We begin with a nanobody docked against a DUF6894 domain-containing protein from Methylobacterium.

The target sequence: MPVERYRFHCTDGEHAVIDRTGRWVRNPELIWSHAERVAREVMDSCGSQLDWSEWIVDIHDSKGRRAGMLNFTDVRDERQAA

The starting nanobody: QVQLQESGGGLVQPGGSLRLSCAASGSTFSRLIMGWYRQAPGKQRELVAAIFSNGGTFYADSVKGRFTISRDNAKNTVYLQMNSLKPEDTAVYYCTAFNVKINEEYWGQGTQVTVSS

Predicted complex (target, then binder):
């Protein structure tokens, strides 16, 4: 069972929050829940009122190949969910 | 639609330098995330360097301190300056562009870099 280091960069193509640390993931299916958490952390840290409509989590595997992307608009804010 | 054309590859001795160029056309260059990947024979393709529109960069650990990615938005061109080249850097180098808005990734045809005595 290889553990692989993924990077969860956030960007709208013009601005970026670069993941210089990465996250070690054993089950690659969990990359989506990790990406959702990263997006929430960025929005919480930078301001929930900002326009996040063009932002994504750009998920890279240990070789830097794109493993997926998650739109910030598809991430639920647990504090605002009814 | 983005078209990418690499240039600058070739044969160089260990310790030498090369500068790769990649000209982009067909889209708004300044909104693209540009990057360089490489693939050596028998190995998986790997990211070498990426540059975001804001100038933020990311490098693979194997090239940090030796390679520099830069972009010239006026010329729609991204560069990879490769210094202190090692035989392990021998690969086909691909220019890439990623359009975040439409989730599309574009690849050049590649340029060969060979580091050998």

Residues are numbered sequentially along each chain, without an antibody scheme. The nanobody's CDR2 lies across the target's strand residues R7, H9 and T11 and the loop that follows, while CDR1 reaches two target glutamates. CDR3 covers the target's I56, R66 and M69, and the framework leans against its K63 and G64.

All structures and effects here come from calculations on the interface, not from experiment. Each design makes one substitution in the template, the best nanobody so far, and is compared with it.

## R31->A

The first substitution is R31->A in CDR1, where the arginine forms salt bridges with the target's E14 and E54. It is predicted to diminish binding. No reliable pose emerges, plausibly because a methyl group cannot replace that charge pairing.

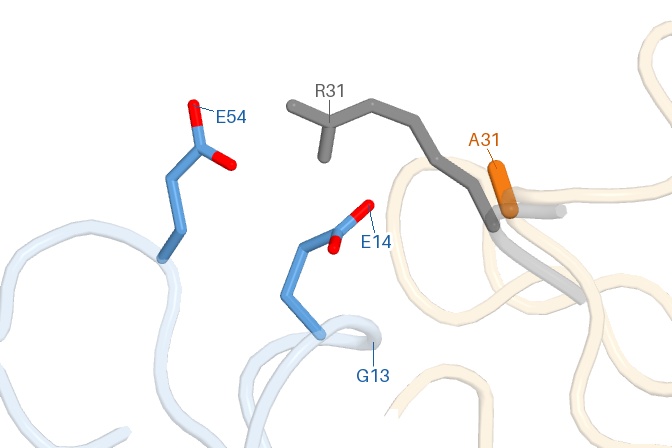
R31->A near the target's G13, E14 and E54, with the old side chain gray, the new one orange and target residues blue. In every panel, a dashed line is a polar contact in that particular model; only those that persist from model to model count as bonds in the text.

## S53->K

In CDR2, S53 hydrogen-bonds to the backbone of the target's G13 and rests against its E14. S53->K gives a large predicted loss. The model cannot place the nanobody with confidence; lysine may be too bulky so close to the loop, despite the nearby negative charge.

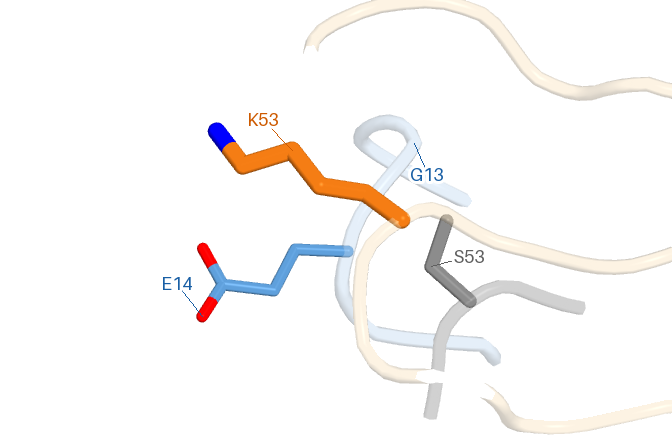
S53->K beside the target's G13 and E14.

## F52->Y

Next door, F52 lies against the target's H9, T11, A16 and I18. F52->Y is predicted to boost binding greatly, and this design becomes the template.

The ring keeps those contacts except H9, and its neighbors adjust. The nanobody's I33 now touches the target's G13, S53 bonds to G13 backbone to backbone while leaving E14, and N54 adds a hydrogen bond to the target's E14 backbone. The new hydroxyl has no evident partner, so the benefit may come from better seating against the loop.

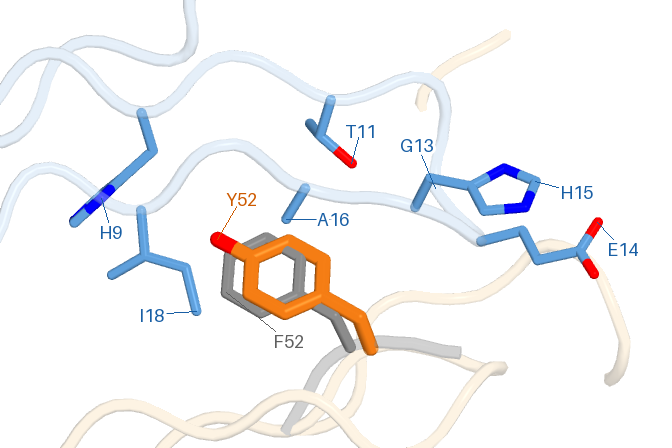
F52->Y among the target's H9, T11, A16 and I18.

## R31->N

In this template, R31 has a salt bridge with the target's E54 and a hydrogen bond to its D12 backbone. R31->N is predicted to impair binding severely. There is no dependable pose, which suggests that a short, neutral amide cannot stand in for arginine.

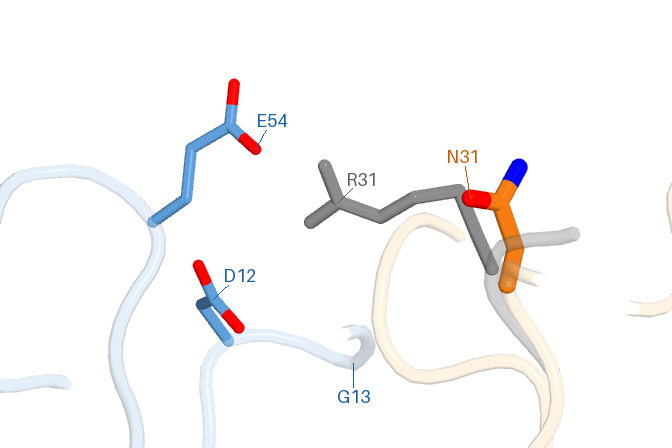
R31->N near the target's D12, G13 and E54.

## R31->V

R31->V puts a branched hydrocarbon in place of the same link to the target's D12 and E54. The predicted loss is large. Again the docking is uncertain, and valine offers neither a charge nor a side-chain hydrogen bond.

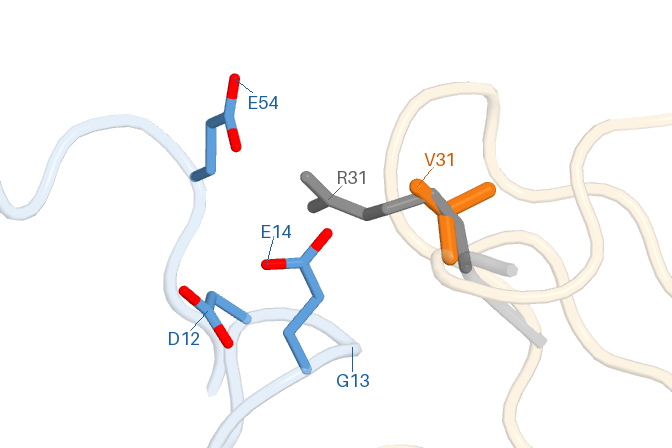
R31->V near the target's D12, E14 and E54.

## I33->N

Also in CDR1, I33 sits against the target's G13. I33->N is predicted to be very harmful. With no trustworthy pose, we can only infer that nonpolar cover suits this glycine better than an amide does.

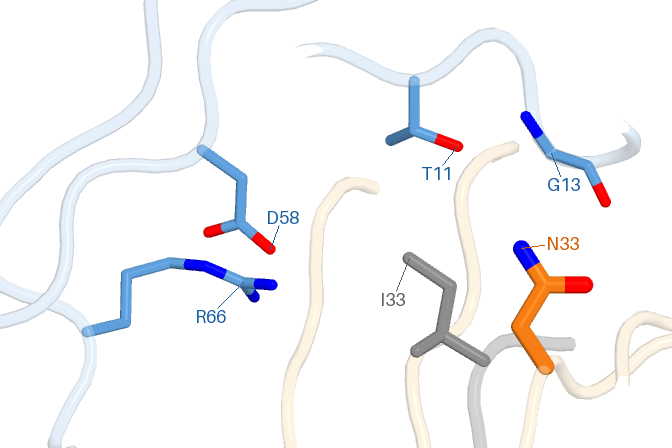
I33->N with the target's T11, G13, D58 and R66.

## R31->H

With R31->H, a ring replaces the arginine that holds the target's D12 and E54. This is predicted to destabilize the complex substantially. Histidine only grazes the target's G13, and the contacts that I33, S53 and N54 acquired with the tyrosine disappear. Like the other replacements here, it probably lacks the reach and steady positive charge to engage E54.

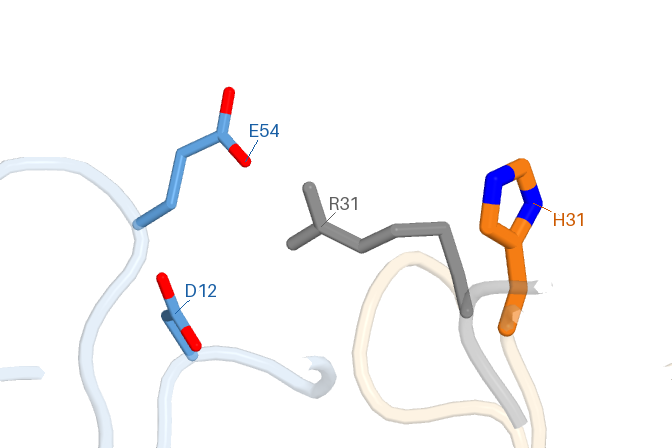
R31->H near the target's D12 and E54.

## N103->L

Over in CDR3, N103 touches the target's M69. N103->L is predicted to be harmless but no real help, so asparagine stays. Leucine reaches the target's I56 as well as M69, and the nanobody's F98 also meets M69. Evidently, extra nonpolar contact does not always pay.

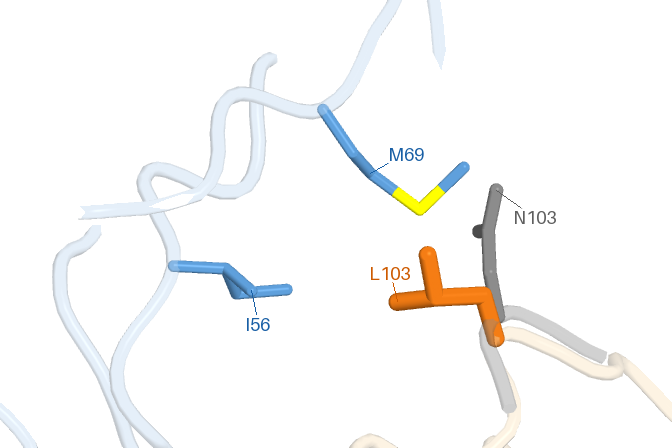
N103->L beside the target's I56 and M69.

## F98->D

F98, in the same loop, rests on the target's R66. F98->D is predicted to diminish binding sharply. The aspartate scarcely reaches R66 and makes no salt bridge. Other contacts shift too, with the nanobody's I33 and Y37 losing their packing against the target's G13 and G64. A broad ring probably fills this space as a short carboxylate cannot.

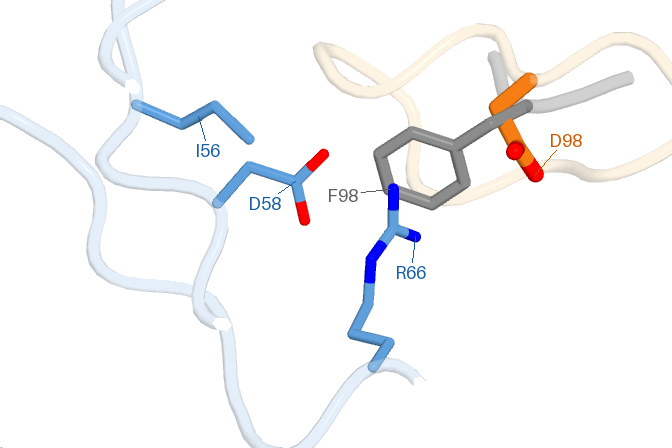
F98->D with the target's I56, D58 and R66.

## N54->T

Back in CDR2, N54 lies against the target's E14 and hydrogen-bonds to its backbone. N54->T leaves predicted binding about the same and is not kept. Threonine preserves those bonds and adds contact with the target's H15, while the nanobody's S53 loses its backbone bond to the loop. Either small polar side chain seems adequate.

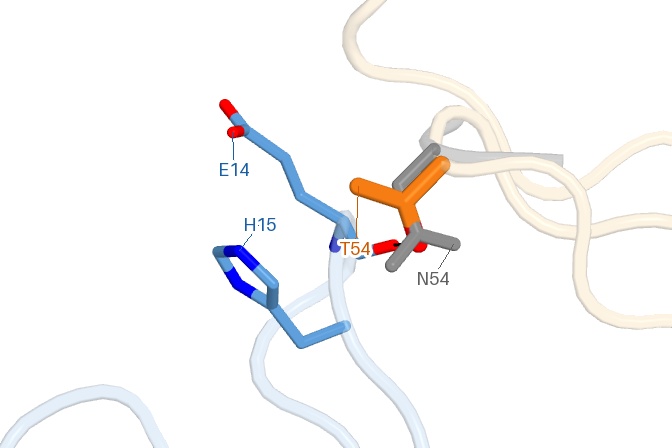
N54->T beside the target's E14 and H15.

## V100->E

V100 in CDR3 nestles against the target's D12 and I56. For V100->E, we see a large predicted loss. Yet glutamate keeps both contacts and adds a hydrogen bond to the target's G13 backbone. The likely cost is confining a negative charge beside the target's acidic D12 and nonpolar I56.

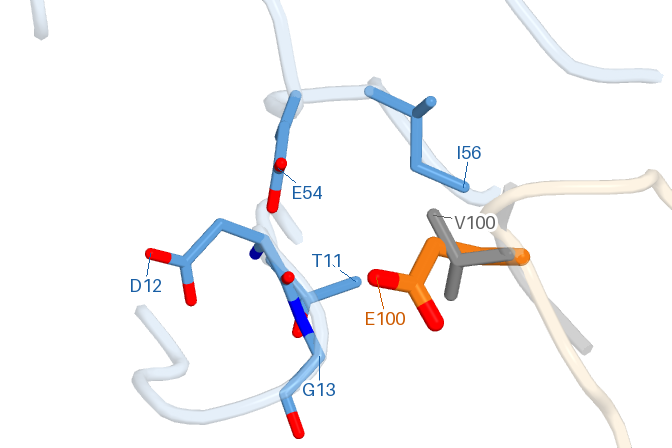
V100->E among the target's D12, G13, E54 and I56.

## G56->W

The nanobody's G56, in CDR2, just brushes the target's I18. G56->W is predicted to impair binding badly. Tryptophan does contact the target's A16 and I18, but the nanobody's S53, T57 and F58 lose their links to G13, R20 and I18, respectively. The large ring seems to push CDR2 out of position.

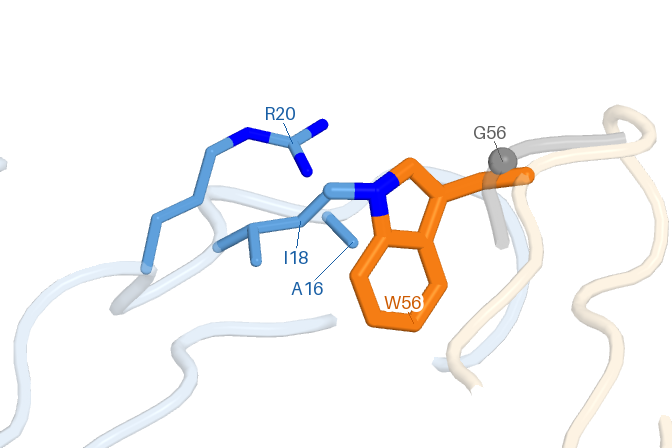
G56->W with the target's A16, I18 and R20.

## T57->P

T57 uses its backbone to hydrogen-bond with the target's R20. T57->P is predicted to be harmful. That bond survives, but the nanobody's S53 loses its backbone pairing with the target's G13, and N54 its packing against E14. Proline's rigidity may distort the nearby turn.

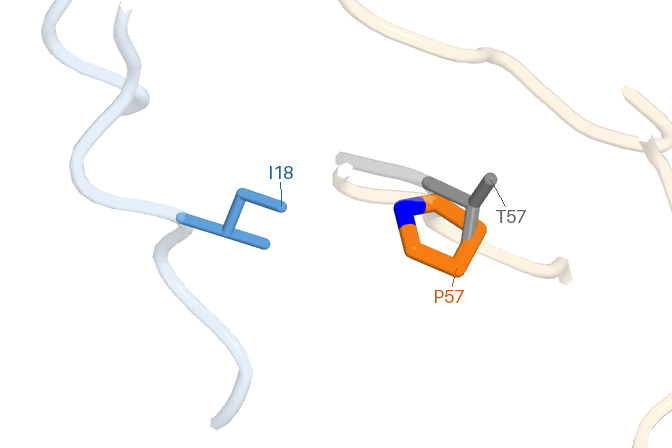
T57->P near the target's I18.

## S53->G

In the template, S53 holds the target's G13 through a bond between their backbones. S53->G is predicted to improve binding, and we carry it forward alongside Y52. Glycine makes the same bond, so contacts alone do not explain the gain. Given the lysine result, this position may be cramped, or may favor a backbone shape that glycine adopts easily.

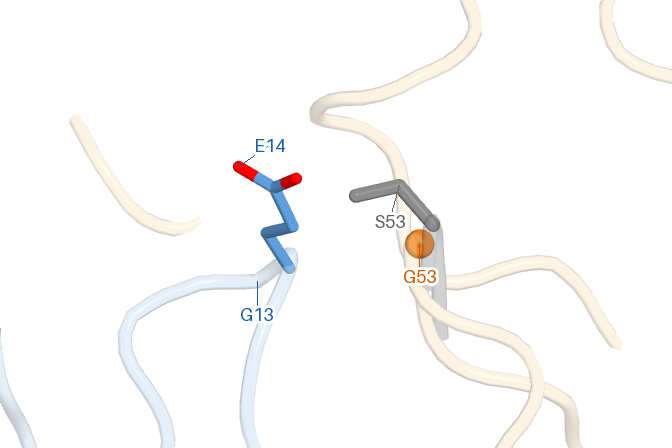
S53->G beside the target's G13 and E14.

## Y52->L

Y52 spans the target's T11, A16 and I18. Y52->L brings a steep predicted loss. Of these, leucine retains only A16, and the nanobody's T57 loses its bond to the target's R20. Both aromatic residues cover more of this patch, which argues that a flat ring matters beyond hydrophobicity alone.

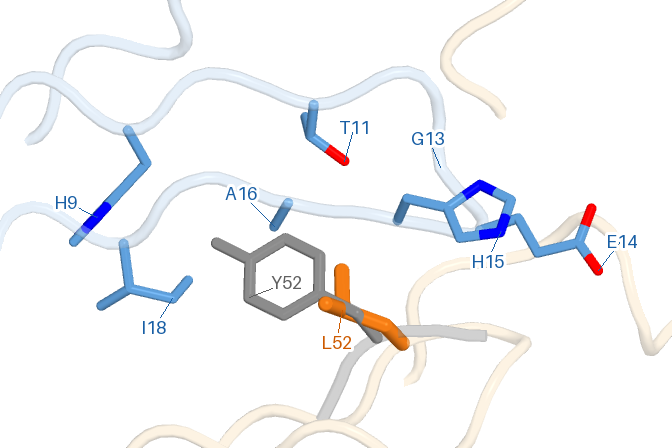
Y52->L among the target's H9, T11, A16 and I18.

## F58->D

F58 in CDR2 lies over the target's R7, H9 and I18. F58->D is predicted to be roughly neutral, and the template keeps phenylalanine. Aspartate gives up H9, still touches I18 and forms a salt bridge with R7. Charge pairing appears to compensate for the missing ring.

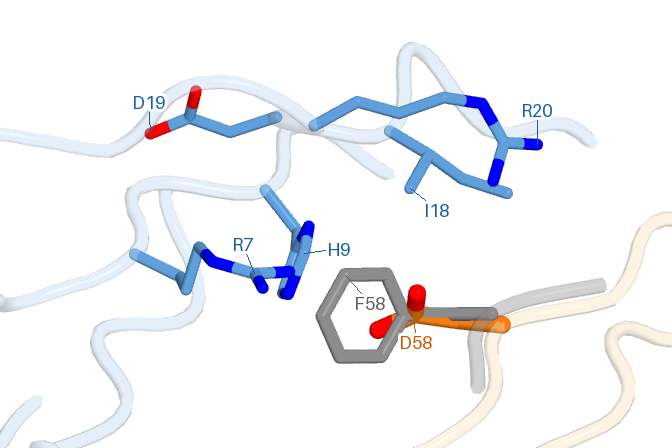
F58->D with the target's R7, H9, I18 and R20.

## What the target wants

The best design carries F52->Y and S53->G. Its modelled interface is confident, and it is predicted to bind far better than the starting nanobody.

Its sequence: QVQLQESGGGLVQPGGSLRLSCAASGSTFSRLIMGWYRQAPGKQRELVAAIYGNGGTFYADSVKGRFTISRDNAKNTVYLQMNSLKPEDTAVYYCTAFNVKINEEYWGQGTQVTVSS

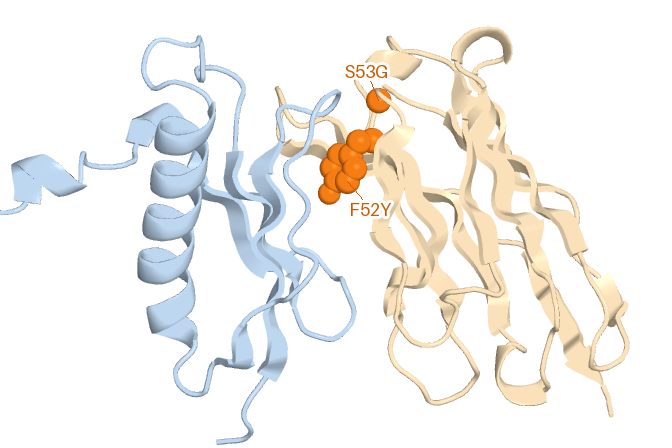
The whole final complex, with the target pale blue, the nanobody pale orange and the side chains that differ from the start as orange spheres.

The predictions favor a close fit around the target's loop from D12 to A16. In CDR2, that means tyrosine at 52 over the target's T11, A16 and I18, glycine at 53, and a small polar residue at 54, with the last two pairing their backbones with the loop.

On either side, they favor the nanobody's long, positive R31 for the target's E54, nonpolar I33 and V100 against G13 and I56, and aromatic F98 against R66. Positions 58 and 103 are more forgiving. The framework contacts, and the salt bridge from the nanobody's E105 to the target's R66, remain untested.

The predictions argue against a shorter, neutral residue at nanobody position 31, an amide at 33, leucine at 52, bulk at 53 or 56, proline at 57, and acidic side chains at 98 or 100.